Target, the YiiD C-terminal domain-containing protein of a Bdellovibrionales bacterium: MTTEQMLENINNKIPITQHMGLKVVECQLNEVSIAADFEKNRNHKMTAFGGSVATVLTLSCWAWITNYLDAQNLQNVEVSIHKCQIEYQKPIQQDFVATCYGTNDVESFNKMLLKKNKGRLHLTAEIKNNEGEVIVQFQGDFVAYKVN

Starting binder, a 93-residue minibinder: SRRRRGQRLTVDVTFEDDDDDDDDDNVIMIYVTVRLEGKGVRKLRQKIMEVVSKIVAEYRKKFKKASAKEIEELKERMKKEINGAAHEVFDKN

Here is the predicted structure of the unmutated complex.
Amino acid sequence: MTTEQMLENINNKIPITQHMGLKVVECQLNEVSIAADFEKNRNHKMTAFGGSVATVLTLSCWAWITNYLDAQNLQNVEVSIHKCQIEYQKPIQQDFVATCYGTNDVESFNKMLLKKNKGRLHLTAEIKNNEGEVIVQFQGDFVAYKVN
Amino acid sequence: SRRRRGQRLTVDVTFEDDDDDDDDDNVIMIYVTVRLEGKGVRKLRQKIMEVVSKIVAEYRKKFKKASAKEIEELKERMKKEINGAAHEVFDKN
């Protein structure tokens, strides 16, 4: 899936994202990166709103799974987040990029999705500052399930 | 965690057993987190992830043949091997 196709997919399936000034910067099996506009996602304190930050991090992981499923030609599979944890280490005062590098191990996910029509993935995502320091960390448990 | 040239590598390996009472196959969830901080690290990260992926594939084969007792030993060996291999790539680049 191209970056343009992924952005369109996000905005169509999750209409609130149309208001967040998003750009899909990278959409590969080894990396999905989603940039967000600071002004559209800031709070009154002139930092990025934590809820927007959480949304963009969640979206980077959701998009990675969606792109993976598309690359595997797996149809009629829906993806939901089950659980997440976010650590905000430093405030964000500029446009930001959430990156999910995916996982090195899809075997258990593929096996369970094939055998039981339901698979689980644990994914991480991060936001770095201009120095390359990780300033927000995300962990999420996702469930993918076949629909009839 | 290891720092070099203003870069820092952190590697974490954890496991979750998704054991179903009626399932003959043990399903082990493998979670490898590689955090690579610093500038100019994109290609270095790719090299590290390549090595990690090979080790994960090797241990998947070992997990399929292992007894319950052997699985816990294999988990510890896998953690050590992934950490060692990732840091070796980091130190040489």

The site combines a target helix (E107 to K116), a sheet (including K83, R120, H122, K128 and D141) and loops around N104 and G132. The binder meets it with an acidic loop, its third strand and its first helix. All structures and outcomes here are computed from models of the interface, not measured. Substitutions are always in the binder, and the starting design is the first running best.

Variant 1, D18I/R60I, replaces a loop aspartate paired with target R120 and a helix arginine paired with target D105 and E107. Predicted binding is much weaker, and the model cannot place the binder with confidence. Isoleucine forms no salt bridges, so lost charge pairing at either position is a plausible cause.

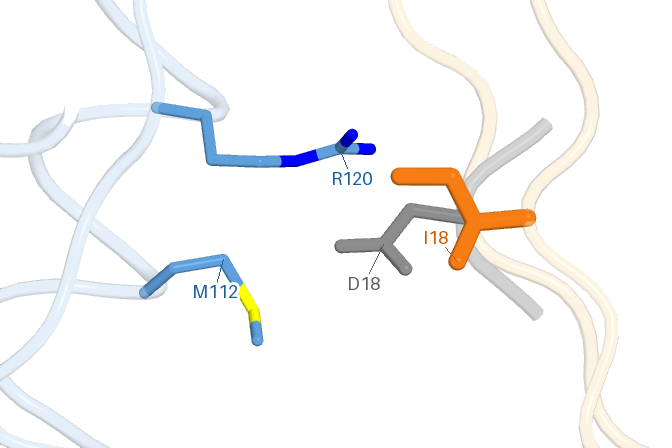
D18I on the earlier design's pose near target M112 and R120, with the old side chain gray, the new one orange and target residues blue. The close-ups each come from a single predicted structure, whose polar contacts are dashed; the description keeps to bonds found in a majority of the models.

Variant 2 is D18F/D20E/I30A/V56F. The aspartates pair with target R120 and K116, respectively, while I30 and V56 rest against target D105. It underperforms badly in silico. F18 and F56 still pack against their partners, but E20 and A30 only graze the target. Packing probably does not make up for the lost salt bridges.

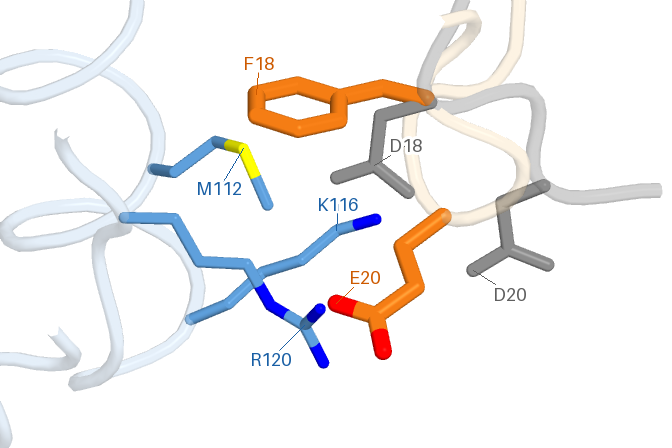
D20E and D18F with target M112, K116 and R120.

In variant 3, D25N/G38S/M49Y/K64N, the original D25 pairs with target K111 and K115, and K64 with target E107. The backbones of G38 and M49 hydrogen-bond to target G132 and N104. The set is predicted to diminish binding sharply, leaving no reliable pose. Neutralized charges or a crowded glycine turn could be responsible.

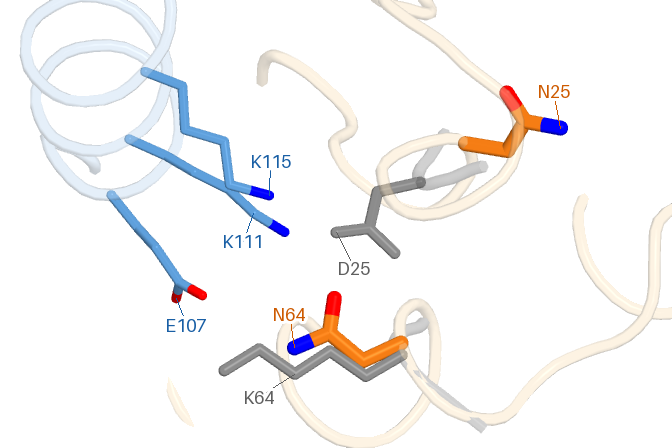
D25N and K64N on the earlier design's pose, with target E107, K111 and K115.

Variant 4, M29L/E37D/V52I/R60N, alters packing on target R120 (M29), a hydrogen bond to the target V134 backbone (E37), a glancing contact with target N104 (V52) and the R60 salt bridges. Predicted binding is far weaker, and the placement is uncertain. Position 60 again loses its charge, though the other substitutions may contribute.

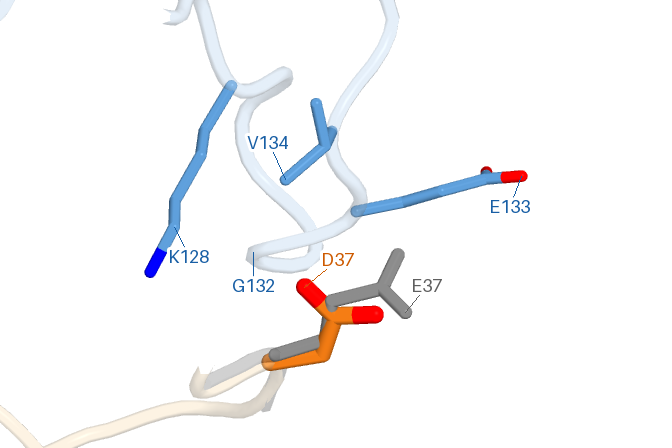
E37D with target K128, G132, E133 and V134.

Variant 5, D25E/M49N, changes the aspartate facing target K111 and K115 and the helix methionine whose backbone bonds to target N104. It outperforms the starting design in silico and becomes the running best. N49 hydrogen-bonds to target N104, and binder D22 gains a salt bridge with target K116, while E25 makes no lasting contact. A polar side chain may suit position 49, but neither substitution is tested alone.

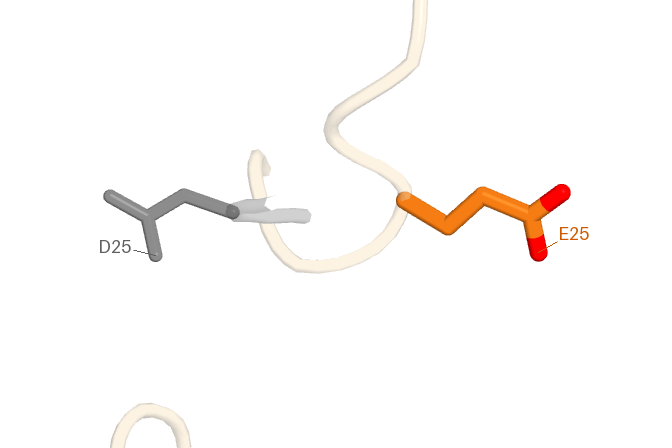
D25E, with the old binder laid onto the variant's pose and no target residue near enough to draw.

Variant 6 is E16K/Y31Q/L36M/E37R. On the binder's strands, E16 pairs with target R120, Y31 lies against target H122, L36 bonds through its backbone to target K128, and E37 holds target V134. Predicted binding is much weaker. K16 pairs with target D141 instead, and Q31 and M36 keep the old contacts. R37, however, only skims the target, and the N49 hydrogen bond disappears; these losses may explain the drop.

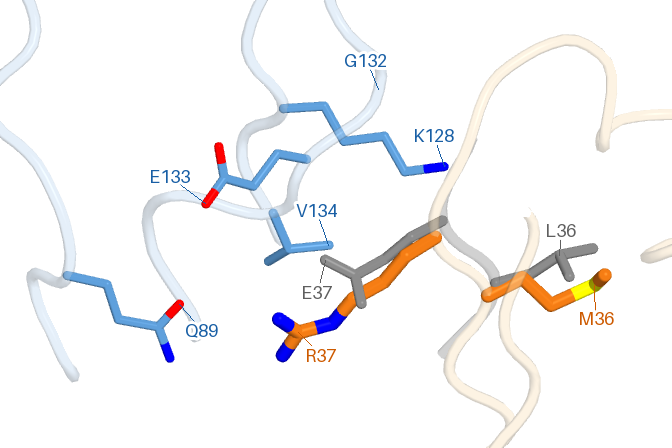
E37R and L36M with target Q89, K128 and G132 to V134.

Variant 7, D22T/E37S/V52P/V56I, replaces the partners of target K116 (D22) and V134 (E37), plus the helix valines against target N104. It falls far below the running best in silico, with no dependable pose. Proline may distort the helix, and T22 and S37 both give up a carboxylate.

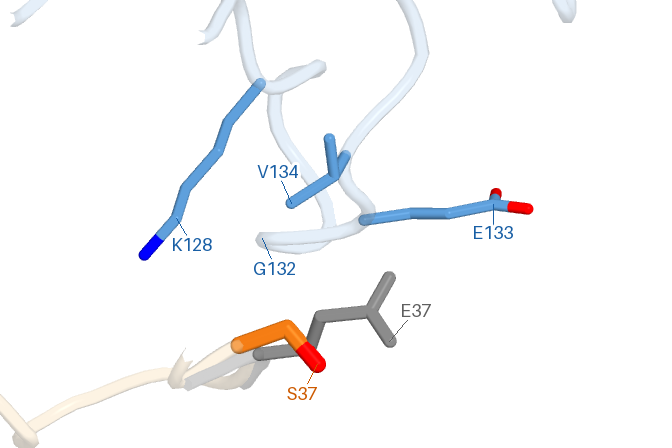
E37S with target K128, G132, E133 and V134.

In variant 8, E16I/D22R/R35W/K39M, the original acids pair with target R120 and K116. R35 hydrogen-bonds to target Q137, and K39 touches target E131. Together the substitutions are predicted to diminish binding greatly. W35 packs against target T124 and Q137, and M39 keeps its contact, but I16 and R22 disengage and binder D18 loses target R120. Despite new salt bridges from the binder helix, weakened pairing with the target's basic patch is a likely cost.

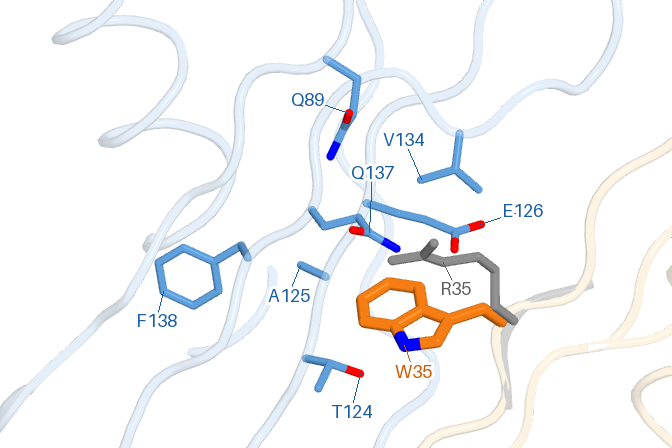
R35W with target residues including Q89, T124, V134 and Q137.

Variant 9, D22L/I30Q/R60K/K64R, changes the aspartate paired with target K116, the isoleucine against target D105, and the helix residues paired with target D105 and E107. Predicted binding is far weaker, and no trustworthy pose emerges. The helix keeps its charges, so suspicion falls on the lost acid, the polar Q30 or altered side-chain reach.

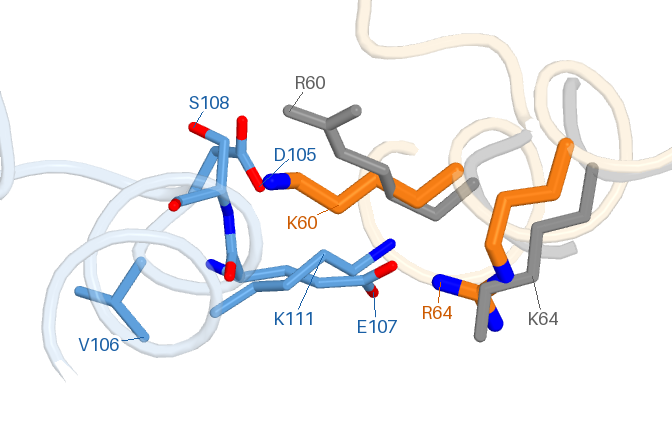
R60K and K64R on the earlier design's pose, with target D105, E107, S108 and K111.

Variant 10 is N26P/Y31K/V52I/A57K. Y31 lies against target H122 and V52 against target N104, while N26 and A57 make no persistent contact. The combination is predicted to boost binding and becomes the running best. K31 retains the H122 contact and adds a salt bridge to target D141, despite nearby target K83. I52 stays against N104, K57 brushes target E107, and P26 remains unengaged. Lysine's long chain can both pack and reach an acid, making Y31K an attractive explanation, though it is not isolated.

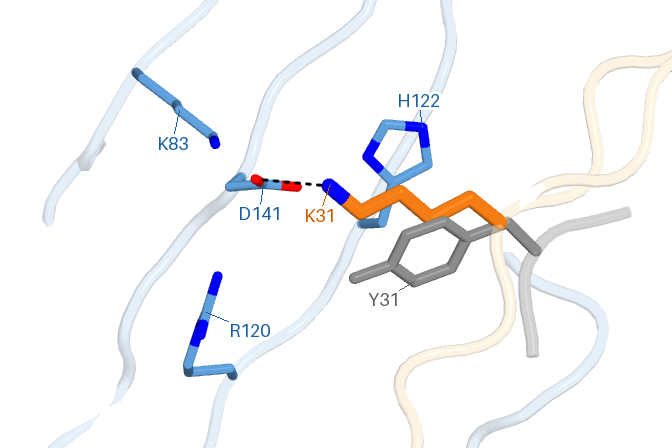
Y31K with target K83, R120, H122 and D141.

Variant 11, V32I/E37D, enlarges a strand valine that grazes target N104 and T124, and shortens the glutamate holding target E133 and V134. Predicted binding is essentially unchanged, so the running best stands. I32 packs against N104, and D37 preserves the glutamate's contacts, including the bond to the V134 backbone. Either acid seems to serve here, which points to other causes in variant 4.

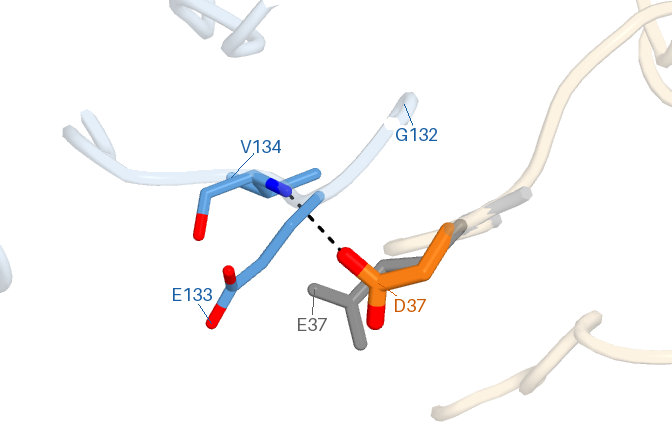
E37D with target G132, E133 and V134.

Variant 12, E16R/E37Y, replaces that same glutamate and the one paired with target R120 close to target D141. It underperforms by a wide margin in silico. The pose shifts: R16 lies against the like-charged R120, Y37 hydrogen-bonds to target E87, and binder R35 loses target Q89 and V134. The bulky ring may displace the strand, and new contacts apparently do not compensate.

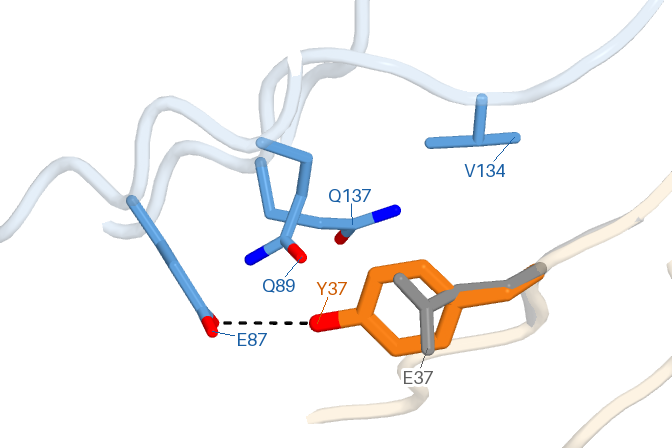
E37Y, with the old binder laid onto the variant's pose, beside target E87, Q89, V134 and Q137.

Variant 13 is V32S/R35V/E37R/I52V. R35 and E37 both hydrogen-bond to the target V134 backbone, R35 also bonds to target Q89, and V32 and I52 border target N104. Predicted binding is weaker. V52 keeps its packing and S32 remains marginal, but V35 and R37 make only faint contact. Losing the hydrogen bonds around V134 is the likeliest reason.

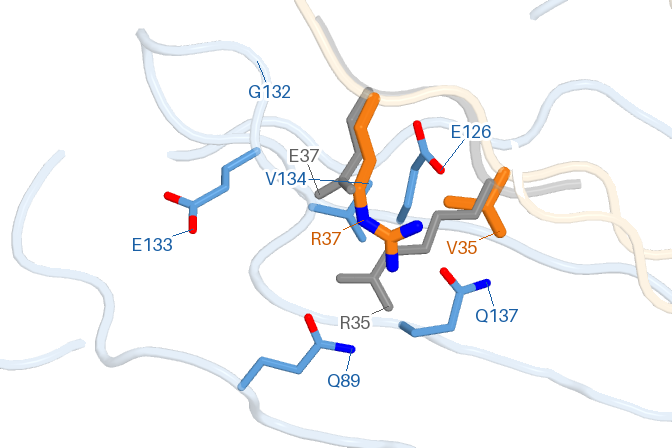
E37R and R35V with target residues including Q89, G132, V134 and Q137.

Variant 14, E16M/R60K, changes the salt-bridge partners of target R120 and D105. It underperforms the running best in silico. K60 keeps the D105 bridge and adds a hydrogen bond to target S108, whereas M16 only brushes target D141 and binder R45 loses its bridge to target E126. An uncharged position 16 may be the cost, although R60K cannot be excluded.

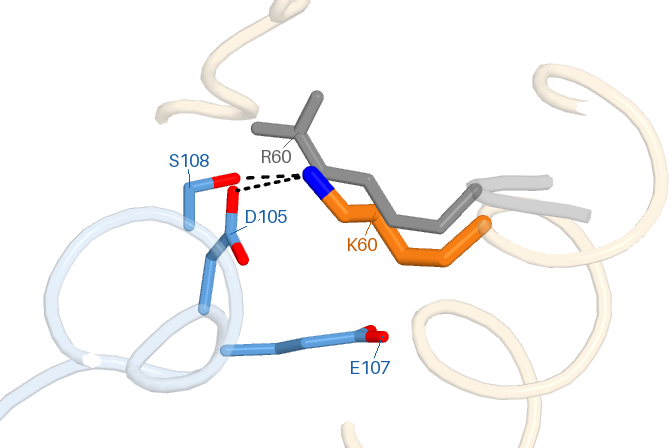
R60K with target D105, E107 and S108.

In variant 15, E16H/M29Y/N49E/I52K, the original E16 and M29 engage target R120, M29 also touches target L121, and N49 and I52 contact target N104. The set is predicted to diminish binding severely. H16 disengages, Y29 keeps only R120, and binder R35 loses target Q89. E49 and K52 reach target T103, which apparently does not offset those losses.

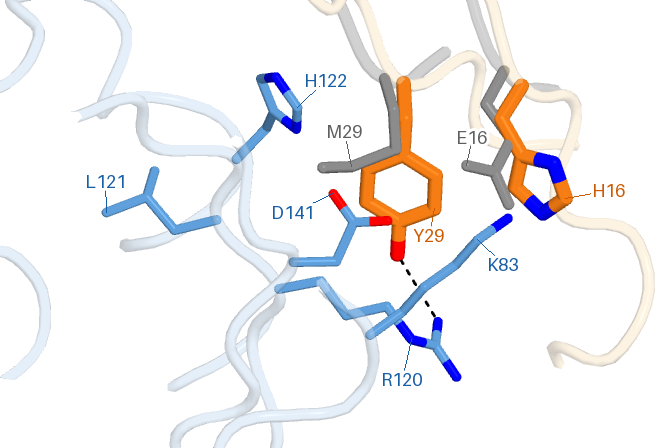
M29Y and E16H with target K83, R120, L121, H122 and D141.

Variant 16, E16R/V27A, reverses the charge facing target R120 and trims a loop valine resting on target M112. Predicted binding is about the same, and the running best is retained. A27 loses contact, while R16 forms a salt bridge with target D141. Position 16 thus seems able to use either charged neighbor, suggesting that E37Y was the larger problem in variant 12.

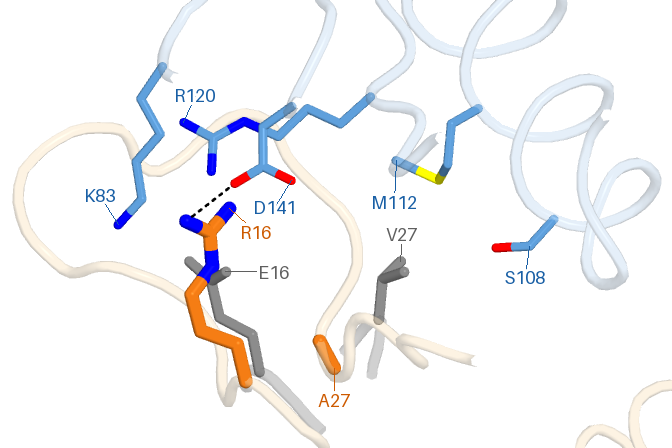
E16R and V27A with target K83, S108, M112, R120 and D141.

The best design overall is variant 10, which carries D25E/N26P/Y31K/M49N/V52I/A57K and outperforms the start in silico. Its interface is confidently predicted, with E25 now paired with target K111.

Final binder: SRRRRGQRLTVDVTFEDDDDDDDDEPVIMIKVTVRLEGKGVRKLRQKINEVISKIVKEYRKKFKKASAKEIEELKERMKKEINGAAHEVFDKN

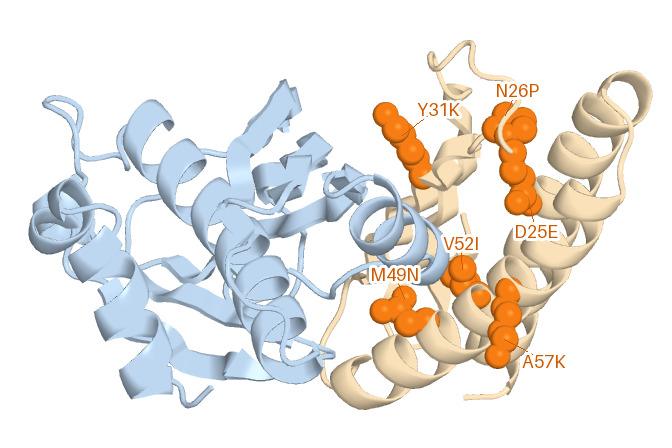
The final complex, with the target pale blue, the binder pale orange and side chains that differ from the start as orange spheres.

The predictions favor a largely polar binder with well-placed charges, though combined substitutions leave individual contributions uncertain. Along the binder strands, they favor lysine at 31 for target H122 and D141, methionine at 29 against target R120 and L121, and a charged residue at 16 that can reach target R120 or D141. Arginine at 35 and either acid at 37 hold the target V134 backbone, beside backbone bonds from binder L36 and G38 to target K128 and G132.

On the binder helix, the favored arrangement places N49, I52, S53 and V56 around target N104, with arginines at 42, 45 and 60 facing target E31, E126 and D105. The acidic loop is best kept acidic opposite the target's basic patch. Changes to avoid, each seen only in variants with weaker predicted binding, are removing the charge at 16, 18, 22 or 60, replacing R35 with a hydrophobic residue, putting a non-acidic residue at 37, and placing proline or lysine at 52.